The target is small ribosomal subunit protein bS20 from Bacillota.

Target sequence: MANTKSAIKRAKTARKRQLRNASYKSAMKTAIKKFEAALAAGDRENLEATYRKAIRLIDKVATKGVIHPNTRDRKKSKLARKLNQALA

Starting binder, a nanobody numbered sequentially along its chain: EVQLVESGGGLVQAGGSLGLSCSASGLTSSIAAMGWYRQAPGKQREFVARISSLLPTEYADTVKGRFTISRDNAKNTVYLQMNSLKPEDTAVYYCSSKRLYRPAYWGQGTLVTVSS

Backbone model:
């Protein structure tokens, strides 16, 4: 049976992880929104940089265990599909 | 407005190789992808290969492993290296450039004839 000090440590560690995960998710969501905005505006100048950053952050968030690899693959495929539709 | 000029077409024997090039000029900063299509006599135009900075390079199944598309961004030029050519590869080859959400620009085409 864990003692009170052990339970406090586990709760503090869980909270720290929760805040870090939320920060990673927020950064990923922002990068995706910036890519989507550049794509919708036809902003060729910023399109590549925003696309590559979104892909990089989706991969990073998955590496940190914040999203499942299947979710990572699905999100990357959705972005690629949007590019393909704009190029059709 | 974008202008596309293909070159490199000609007559080659089966099993041989031929390199095509396509030079883009004009408002090239808006180009998101470039590619090659071909049209044999009496048939519909078909996709051959596409290259962009954002998506993986794509090839039609019928040319994969034999054809290679490449790009020189400084010159706004794409190349199609065609190896192990077959009589079925005989066609007019068209360069295309694609902008986001806009119709493609097309070149005038270059004839490739592969004799058996």

All structures and binding changes here come from a computational model, and none has been measured.

## Variant 1: Y101H

The first swap replaces Tyr101, in the binder's CDR3 loop, with a smaller, more polar ring. The model cannot place the starting binder reliably, so the tyrosine has no known partners.

The Y101H variant is predicted to keep about the same affinity. His101 hydrogen-bonds to the backbone of target Leu39 and rests against target Ala86, with which it also forms a backbone-to-backbone hydrogen bond. These contacts bring no clear advantage, and the starting binder remains the parent sequence, the best so far and the basis for the next swap.

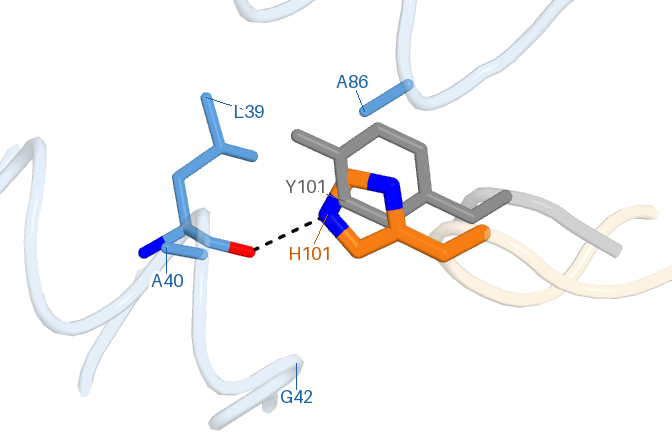
Y101H near target Leu39, Ala40, Gly42 and Ala86, with the old side chain in gray, the new one in orange and target residues in blue. Dashes in these pictures mark polar contacts in a single prediction; the text goes by what most predictions agree on, which may be fewer bonds.

## Variant 2: S29A/I31L/S53N

In the binder's CDR1, Ser29 loses its hydroxyl and Ile31 becomes its isomer leucine, while Ser53 in CDR2 becomes an amide. None of the old residues has an established contact.

The computed verdict is detrimental. The variant has no dependable placement either, so contacts cannot explain the loss, and the parent sequence stays.

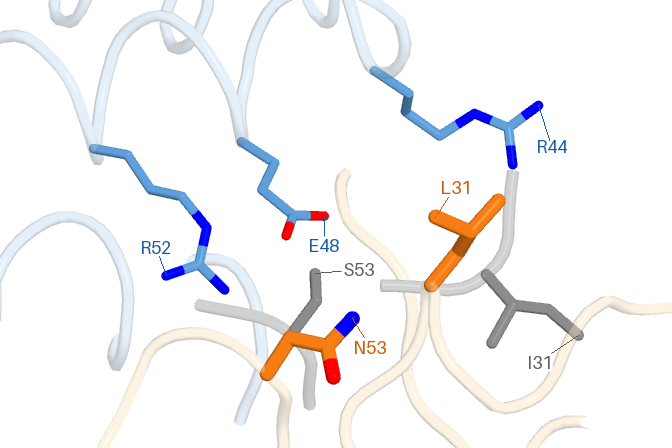
S53N and I31L, shown with target Arg44, Glu48 and Arg52.

## Variant 3: L55R/L100Q

Two binder leucines with undefined partners are replaced: Leu55 in CDR2 by charged arginine, and Leu100 in CDR3 by polar glutamine.

From what the model says, L55R/L100Q likely diminishes binding, and it is dropped. The docking remains uncertain. Removing hydrophobic surface that could be buried is a plausible cost, but it cannot be assigned to either swap.

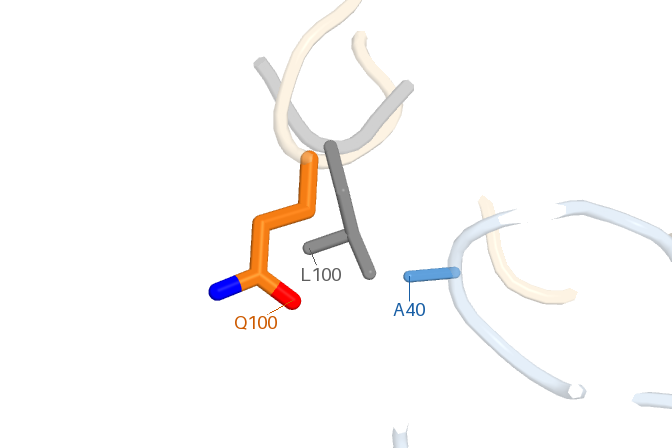
L100Q near target Ala40, with the old binder laid onto the new pose.

## Variant 4: K98F/Y101V

Within the binder's CDR3, Lys98 trades its charge for an aromatic ring, and Tyr101 trades its ring for a short branched side chain. What the old residues touch is unknown.

This variant is predicted to lose affinity and is not kept. With no trustworthy complex, the cause is unclear, though simply making the loop more hydrophobic does not appear to help.

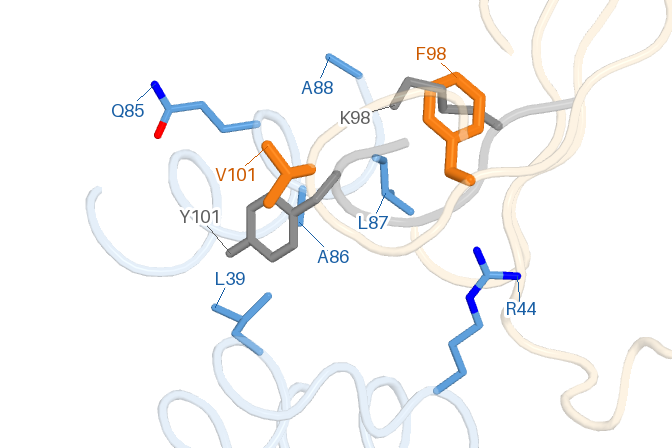
K98F and Y101V, shown with target Leu39, Arg44 and the stretch from Gln85 to Ala88.

## Variant 5: S29Q/L54H/K98D

The binder's Ser29 lengthens to glutamine, Leu54 in CDR2 becomes histidine, and Lys98 reverses its charge. Again, the old residues have no assigned partners.

The model judges the combination detrimental, so the parent sequence stands. The binder still lacks a settled position, and the effects of the three swaps cannot be separated.

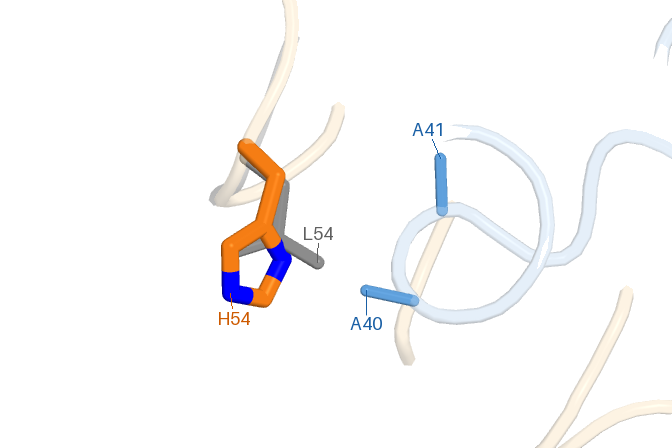
L54H near target Ala40 and Ala41, with the old binder laid onto the new pose.

## Variant 6: I31L/L55F/Y101S

Each binder loop changes: Ile31 shifts its branch point, Leu55 becomes aromatic, and Tyr101 shrinks to serine. Their contacts in the parent sequence are unresolved.

According to the model, these swaps likely weaken binding, and they are discarded. No reliable interface emerges to say why. I31L has now appeared in two unfavorable variants, but always with other swaps.

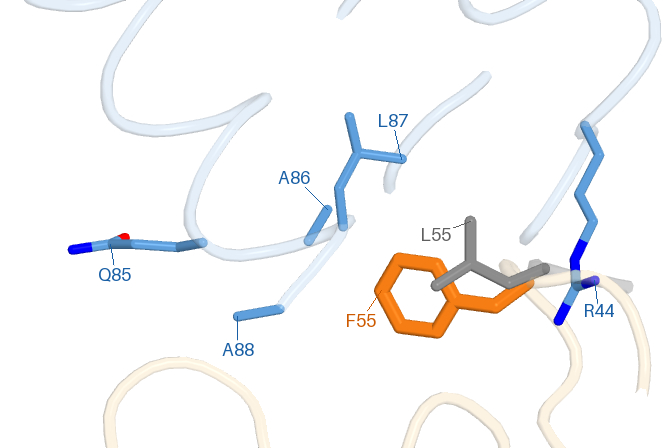
L55F with target Arg44 and Gln85 to Ala88, with the old binder laid onto the new pose.

## Variant 7: I31V

The binder's Ile31, still without a known partner, loses one carbon while keeping its beta branch.

The I31V variant is expected to lose affinity and is set aside. Here the result belongs to a single swap, but it compares two poorly placed binders and says little about what position 31 needs in a defined interface.

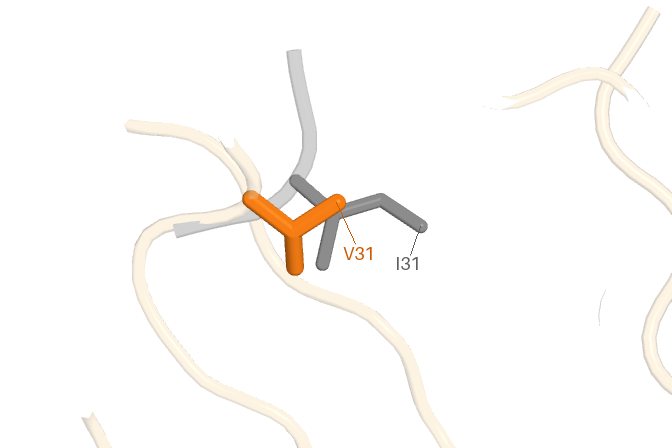
I31V, with the old binder laid onto the new pose and no target residue close enough to draw.

## Variant 8: A32L/S52I/Y101H

Two small binder residues, Ala32 in CDR1 and Ser52 in CDR2, become larger and hydrophobic, and Y101H returns. None of the three has defined contacts beforehand.

The computed verdict is beneficial, and this becomes the parent sequence. Leu32 lies against target Arg44 and Leu87, Ile52 also meets Leu87, and His101 hydrogen-bonds to the backbone of target Leu39 and Ala40. Since Y101H alone changes little, the gain probably depends on one or both hydrophobic swaps, which give the target's Leu87 a nonpolar surface to nestle into.

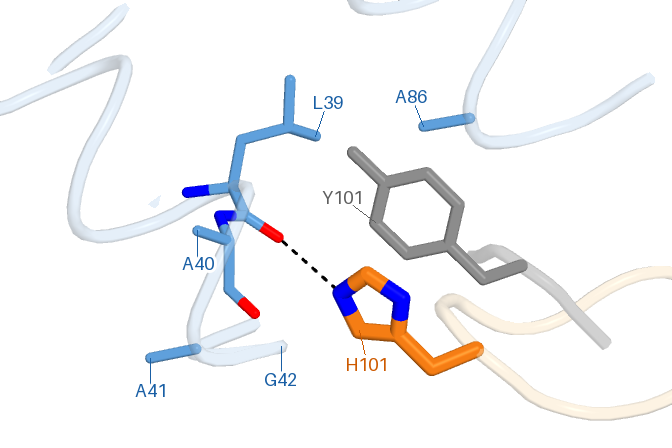
Y101H beside target Leu39 to Gly42 and Ala86.

## Variant 9: R99E

Arg99 in the binder's CDR3 only grazes target Leu87. Glutamate reverses its charge.

From what the model says, R99E likely enhances binding, and it is carried forward. Glu99 itself just brushes target Arg44 and Leu87, and the larger changes occur elsewhere. The binder's Ile31 settles against target Leu47 and Glu48, while Leu32 leaves Arg44 and Leu87, and His101 loses its bond to target Leu39. Removing a positive charge near the target's Arg44 may ease repulsion and let the binder seat differently, although no salt bridge to Glu99 appears.

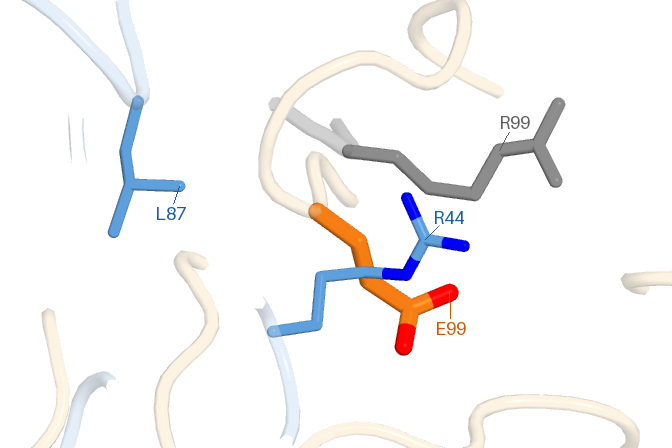
R99E with target Arg44 and Leu87.

## Variant 10: S29Q/K98M

The binder's Ser29, which lightly touches target Arg44, becomes glutamine. Lys98, which lies against target Leu87, becomes methionine, similar in shape but uncharged.

This variant is predicted to lose a great deal of affinity, and the parent sequence stays. Gln29 leans on Arg44, but Met98 keeps only a faint contact with Leu87. The binder's Leu32 returns to both target residues and Glu99 forms a salt bridge with Arg44, while Ile31 comes away from target Leu47 and Glu48. The new salt bridge apparently cannot make up for the lost packing. Either swap could be responsible.

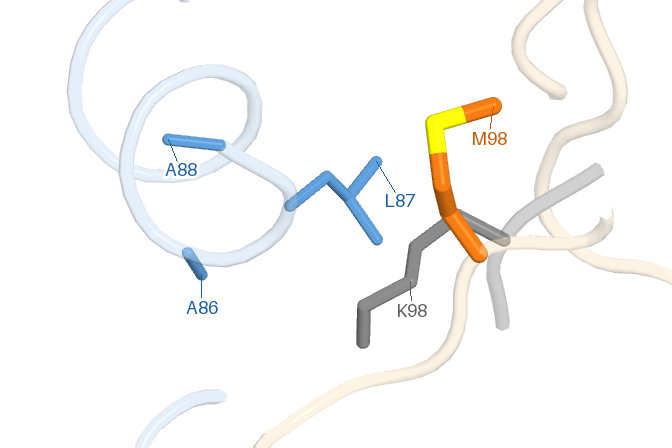
K98M near target Ala86, Leu87 and Ala88.

## Variant 11: I52T/H101I

The binder's Ile52, which sits against target Asn84 and Leu87, becomes threonine. His101, which rests on target Gly42, becomes isoleucine.

The model finds the pair strongly detrimental, and it is not kept. Ile101 still covers Gly42, but Thr52 scarcely reaches Leu87. Binder Leu32 and Arg50 pick up target Leu87 and Ala88, respectively, while Ile31 loses target Leu47 and Glu48, and Leu54 loses target Tyr51. Weakened packing at position 52 is the more obvious suspect, though this variant cannot establish that.

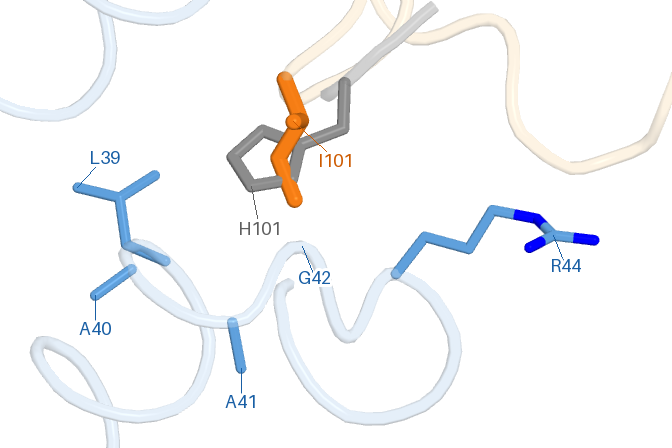
H101I beside target Leu39 to Gly42 and Arg44.

## Variant 12: I52T

Now the binder's Ile52, the partner of target Asn84 and Leu87, changes alone. Threonine keeps the beta branch but is shorter and carries a hydroxyl.

By the model's account, I52T likely diminishes binding sharply, so Ile52 stays. Thr52 again makes only glancing contact with Leu87. Binder Leu32 and Ala33 close in on that leucine and the backbone of Ser53 hydrogen-bonds to target Arg52, yet Ile31 again loses target Leu47 and Glu48. This swap is sufficient for a large predicted loss. Isoleucine probably supplies nonpolar bulk against the target's C-terminal helix, which also helps hold CDR1 in place.

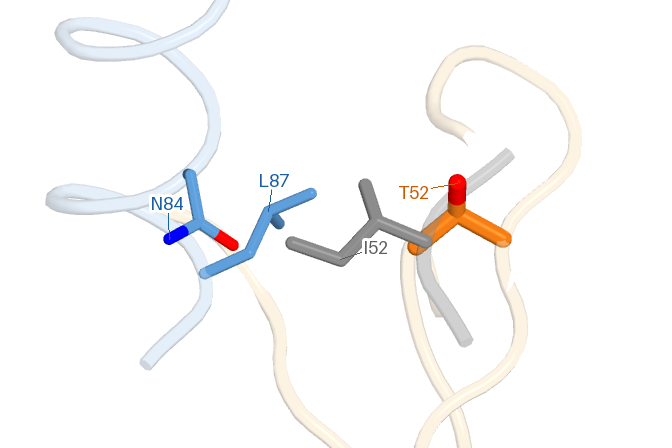
I52T with target Asn84 and Leu87.

## Variant 13: I31T/I52V

The binder's Ile31, in contact with target Leu47, Glu48 and Leu83, becomes threonine. Ile52, against target Asn84 and Leu87, shortens to valine.

The predicted affinity falls steeply, and the variant is dropped. Thr31 has no lasting contact with the target. Val52 retains Leu87 but not Asn84, which binder Leu55 also loses. Binder Leu32 touches Leu87 and His101 bonds to the backbone of target Leu39, without rescuing the result. A hydroxyl likely suits the leucine-rich patch facing position 31 poorly, but the shorter side chain at 52 may share the cost.

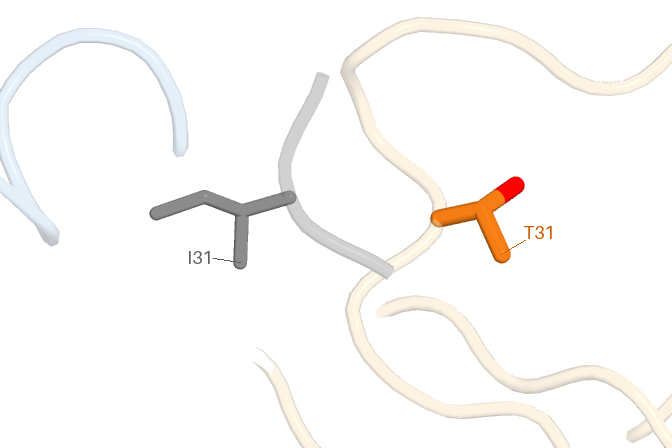
I31T, with the old binder laid onto the new pose and no target residue near enough to draw.

## Variant 14: S30R/I31V

Ser30 in the binder's CDR1 hydrogen-bonds to target Glu48 and becomes arginine. Its neighbor Ile31, against target Leu47, Glu48 and Leu83, becomes valine.

The computed verdict is beneficial, and both swaps enter the parent sequence. Arg30 forms a salt bridge with Glu48, Val31 keeps hold of Leu47 and Glu48, and binder His101 regains its bond to the backbone of target Leu39. Charge pairing is a plausible source of the gain, though neither swap is isolated. I31V alone is unfavorable in the starting binder, so its value may depend on the surrounding residues.

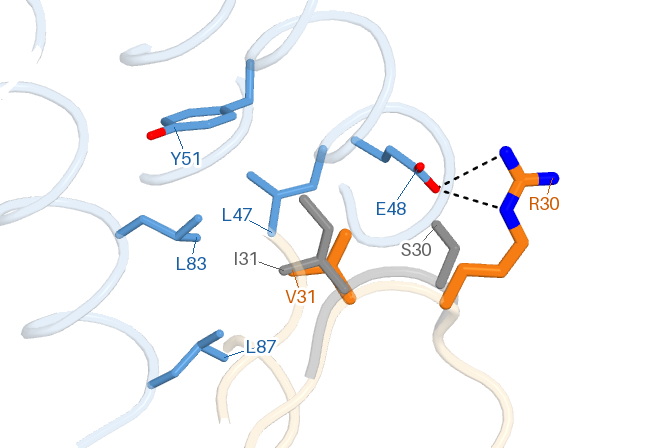
I31V and S30R, shown with target Leu47, Glu48, Tyr51, Leu83 and Leu87.

## Variant 15: R30S/H101Y

Two binder positions return to their starting residues. Arg30 is salt-bridged to target Glu48, and His101 bonds to the backbone of target Leu39 while resting on Gly42.

From what the model says, R30S/H101Y likely reduces binding, so Arg30 and His101 stay. Ser30 offers Glu48 only a hydrogen bond. Tyr101 keeps the histidine's contacts and adds a bond to the backbone of target Ala40. Elsewhere, binder Leu100 shifts from target Leu47 to Ala86, Ile52 loses target Asn84, and Arg102 loses target Arg44. The result fits a useful salt bridge at position 30, but the larger ring at 101 may also disturb CDR3.

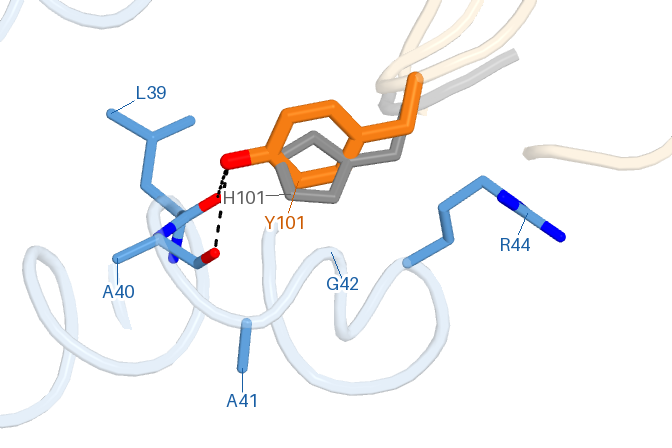
H101Y beside target Leu39 to Gly42 and Arg44.

## Variant 16: A33M/S53T

The binder's Ala33 in CDR1 only skims target Leu87, and Ser53 in CDR2 does the same with target Leu83. They grow to methionine and threonine.

The A33M/S53T variant is predicted to gain affinity and becomes the parent sequence. Met33 makes full contact with Leu87, while Thr53 remains marginal. Binder Ile52 now engages target Leu87 and Ala88, and Arg50 exchanges a hydrogen bond to target Asn84 for contact with Ala88. The flexible methionine probably fills space beside Leu87, although a contribution from Thr53 cannot be excluded.

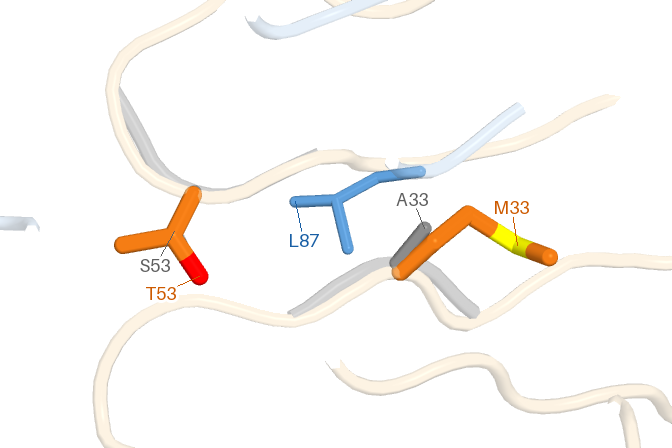
A33M and S53T, shown with target Leu87.

## The design and its target

The best design overall carries S30R/I31V/A32L/A33M/S52I/S53T/R99E/Y101H. It has a confidently modelled interface and is predicted to bind far better than the starting binder.

Final sequence: EVQLVESGGGLVQAGGSLGLSCSASGLTSRVLMMGWYRQAPGKQREFVARIITLLPTEYADTVKGRFTISRDNAKNTVYLQMNSLKPEDTAVYYCSSKELHRPAYWGQGTLVTVSS

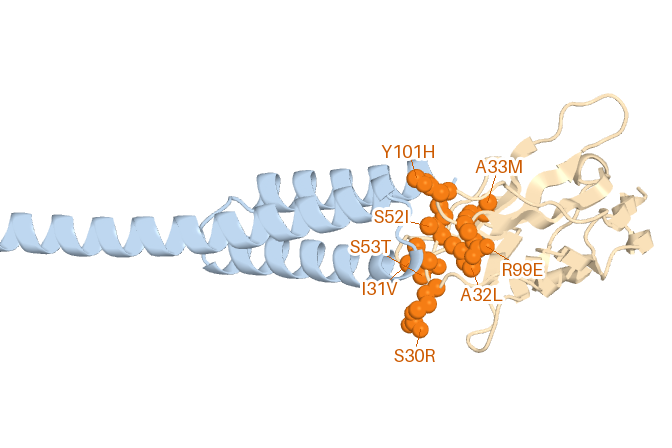
The whole final complex, with the target in pale blue, the binder in pale orange and side chains that differ from the start as orange spheres.

The predictions favor nonpolar cover for the target's C-terminal helix. Binder Met33, Ile52 and Lys98 surround target Leu87, and Leu55 lies along target Ala80, Leu83 and Asn84. At the edges, binder Glu58 hydrogen-bonds to Asn84 and Arg50 meets target Ala88. The clearest preference is at binder position 52, for a hydrophobic side chain with the reach of isoleucine.

On the neighboring helix, the model favors an aliphatic residue at binder position 31, against target Leu47, Glu48 and Leu83, and a positive one at 30 to pair with Glu48. Binder Leu54 spans both helices, touching target Glu48, Tyr51, Arg52 and Leu83.

CDR3 covers the target's turn at Gly42 with Leu100 and His101. Leu100 also touches target Leu39 and Leu47 and makes a backbone hydrogen bond to Arg44. Near that arginine, glutamate is favored over arginine at binder position 99. The binder's Arg102 still lies against it despite their like charges, and no variant tests that position.

The predictions argue against threonine at binder position 52 and, less directly, against a polar residue at 31 or replacing Lys98. Every steep predicted loss pulls binder position 31 away from target Leu47 and Glu48, so the model favors preserving that packing over adding contacts elsewhere.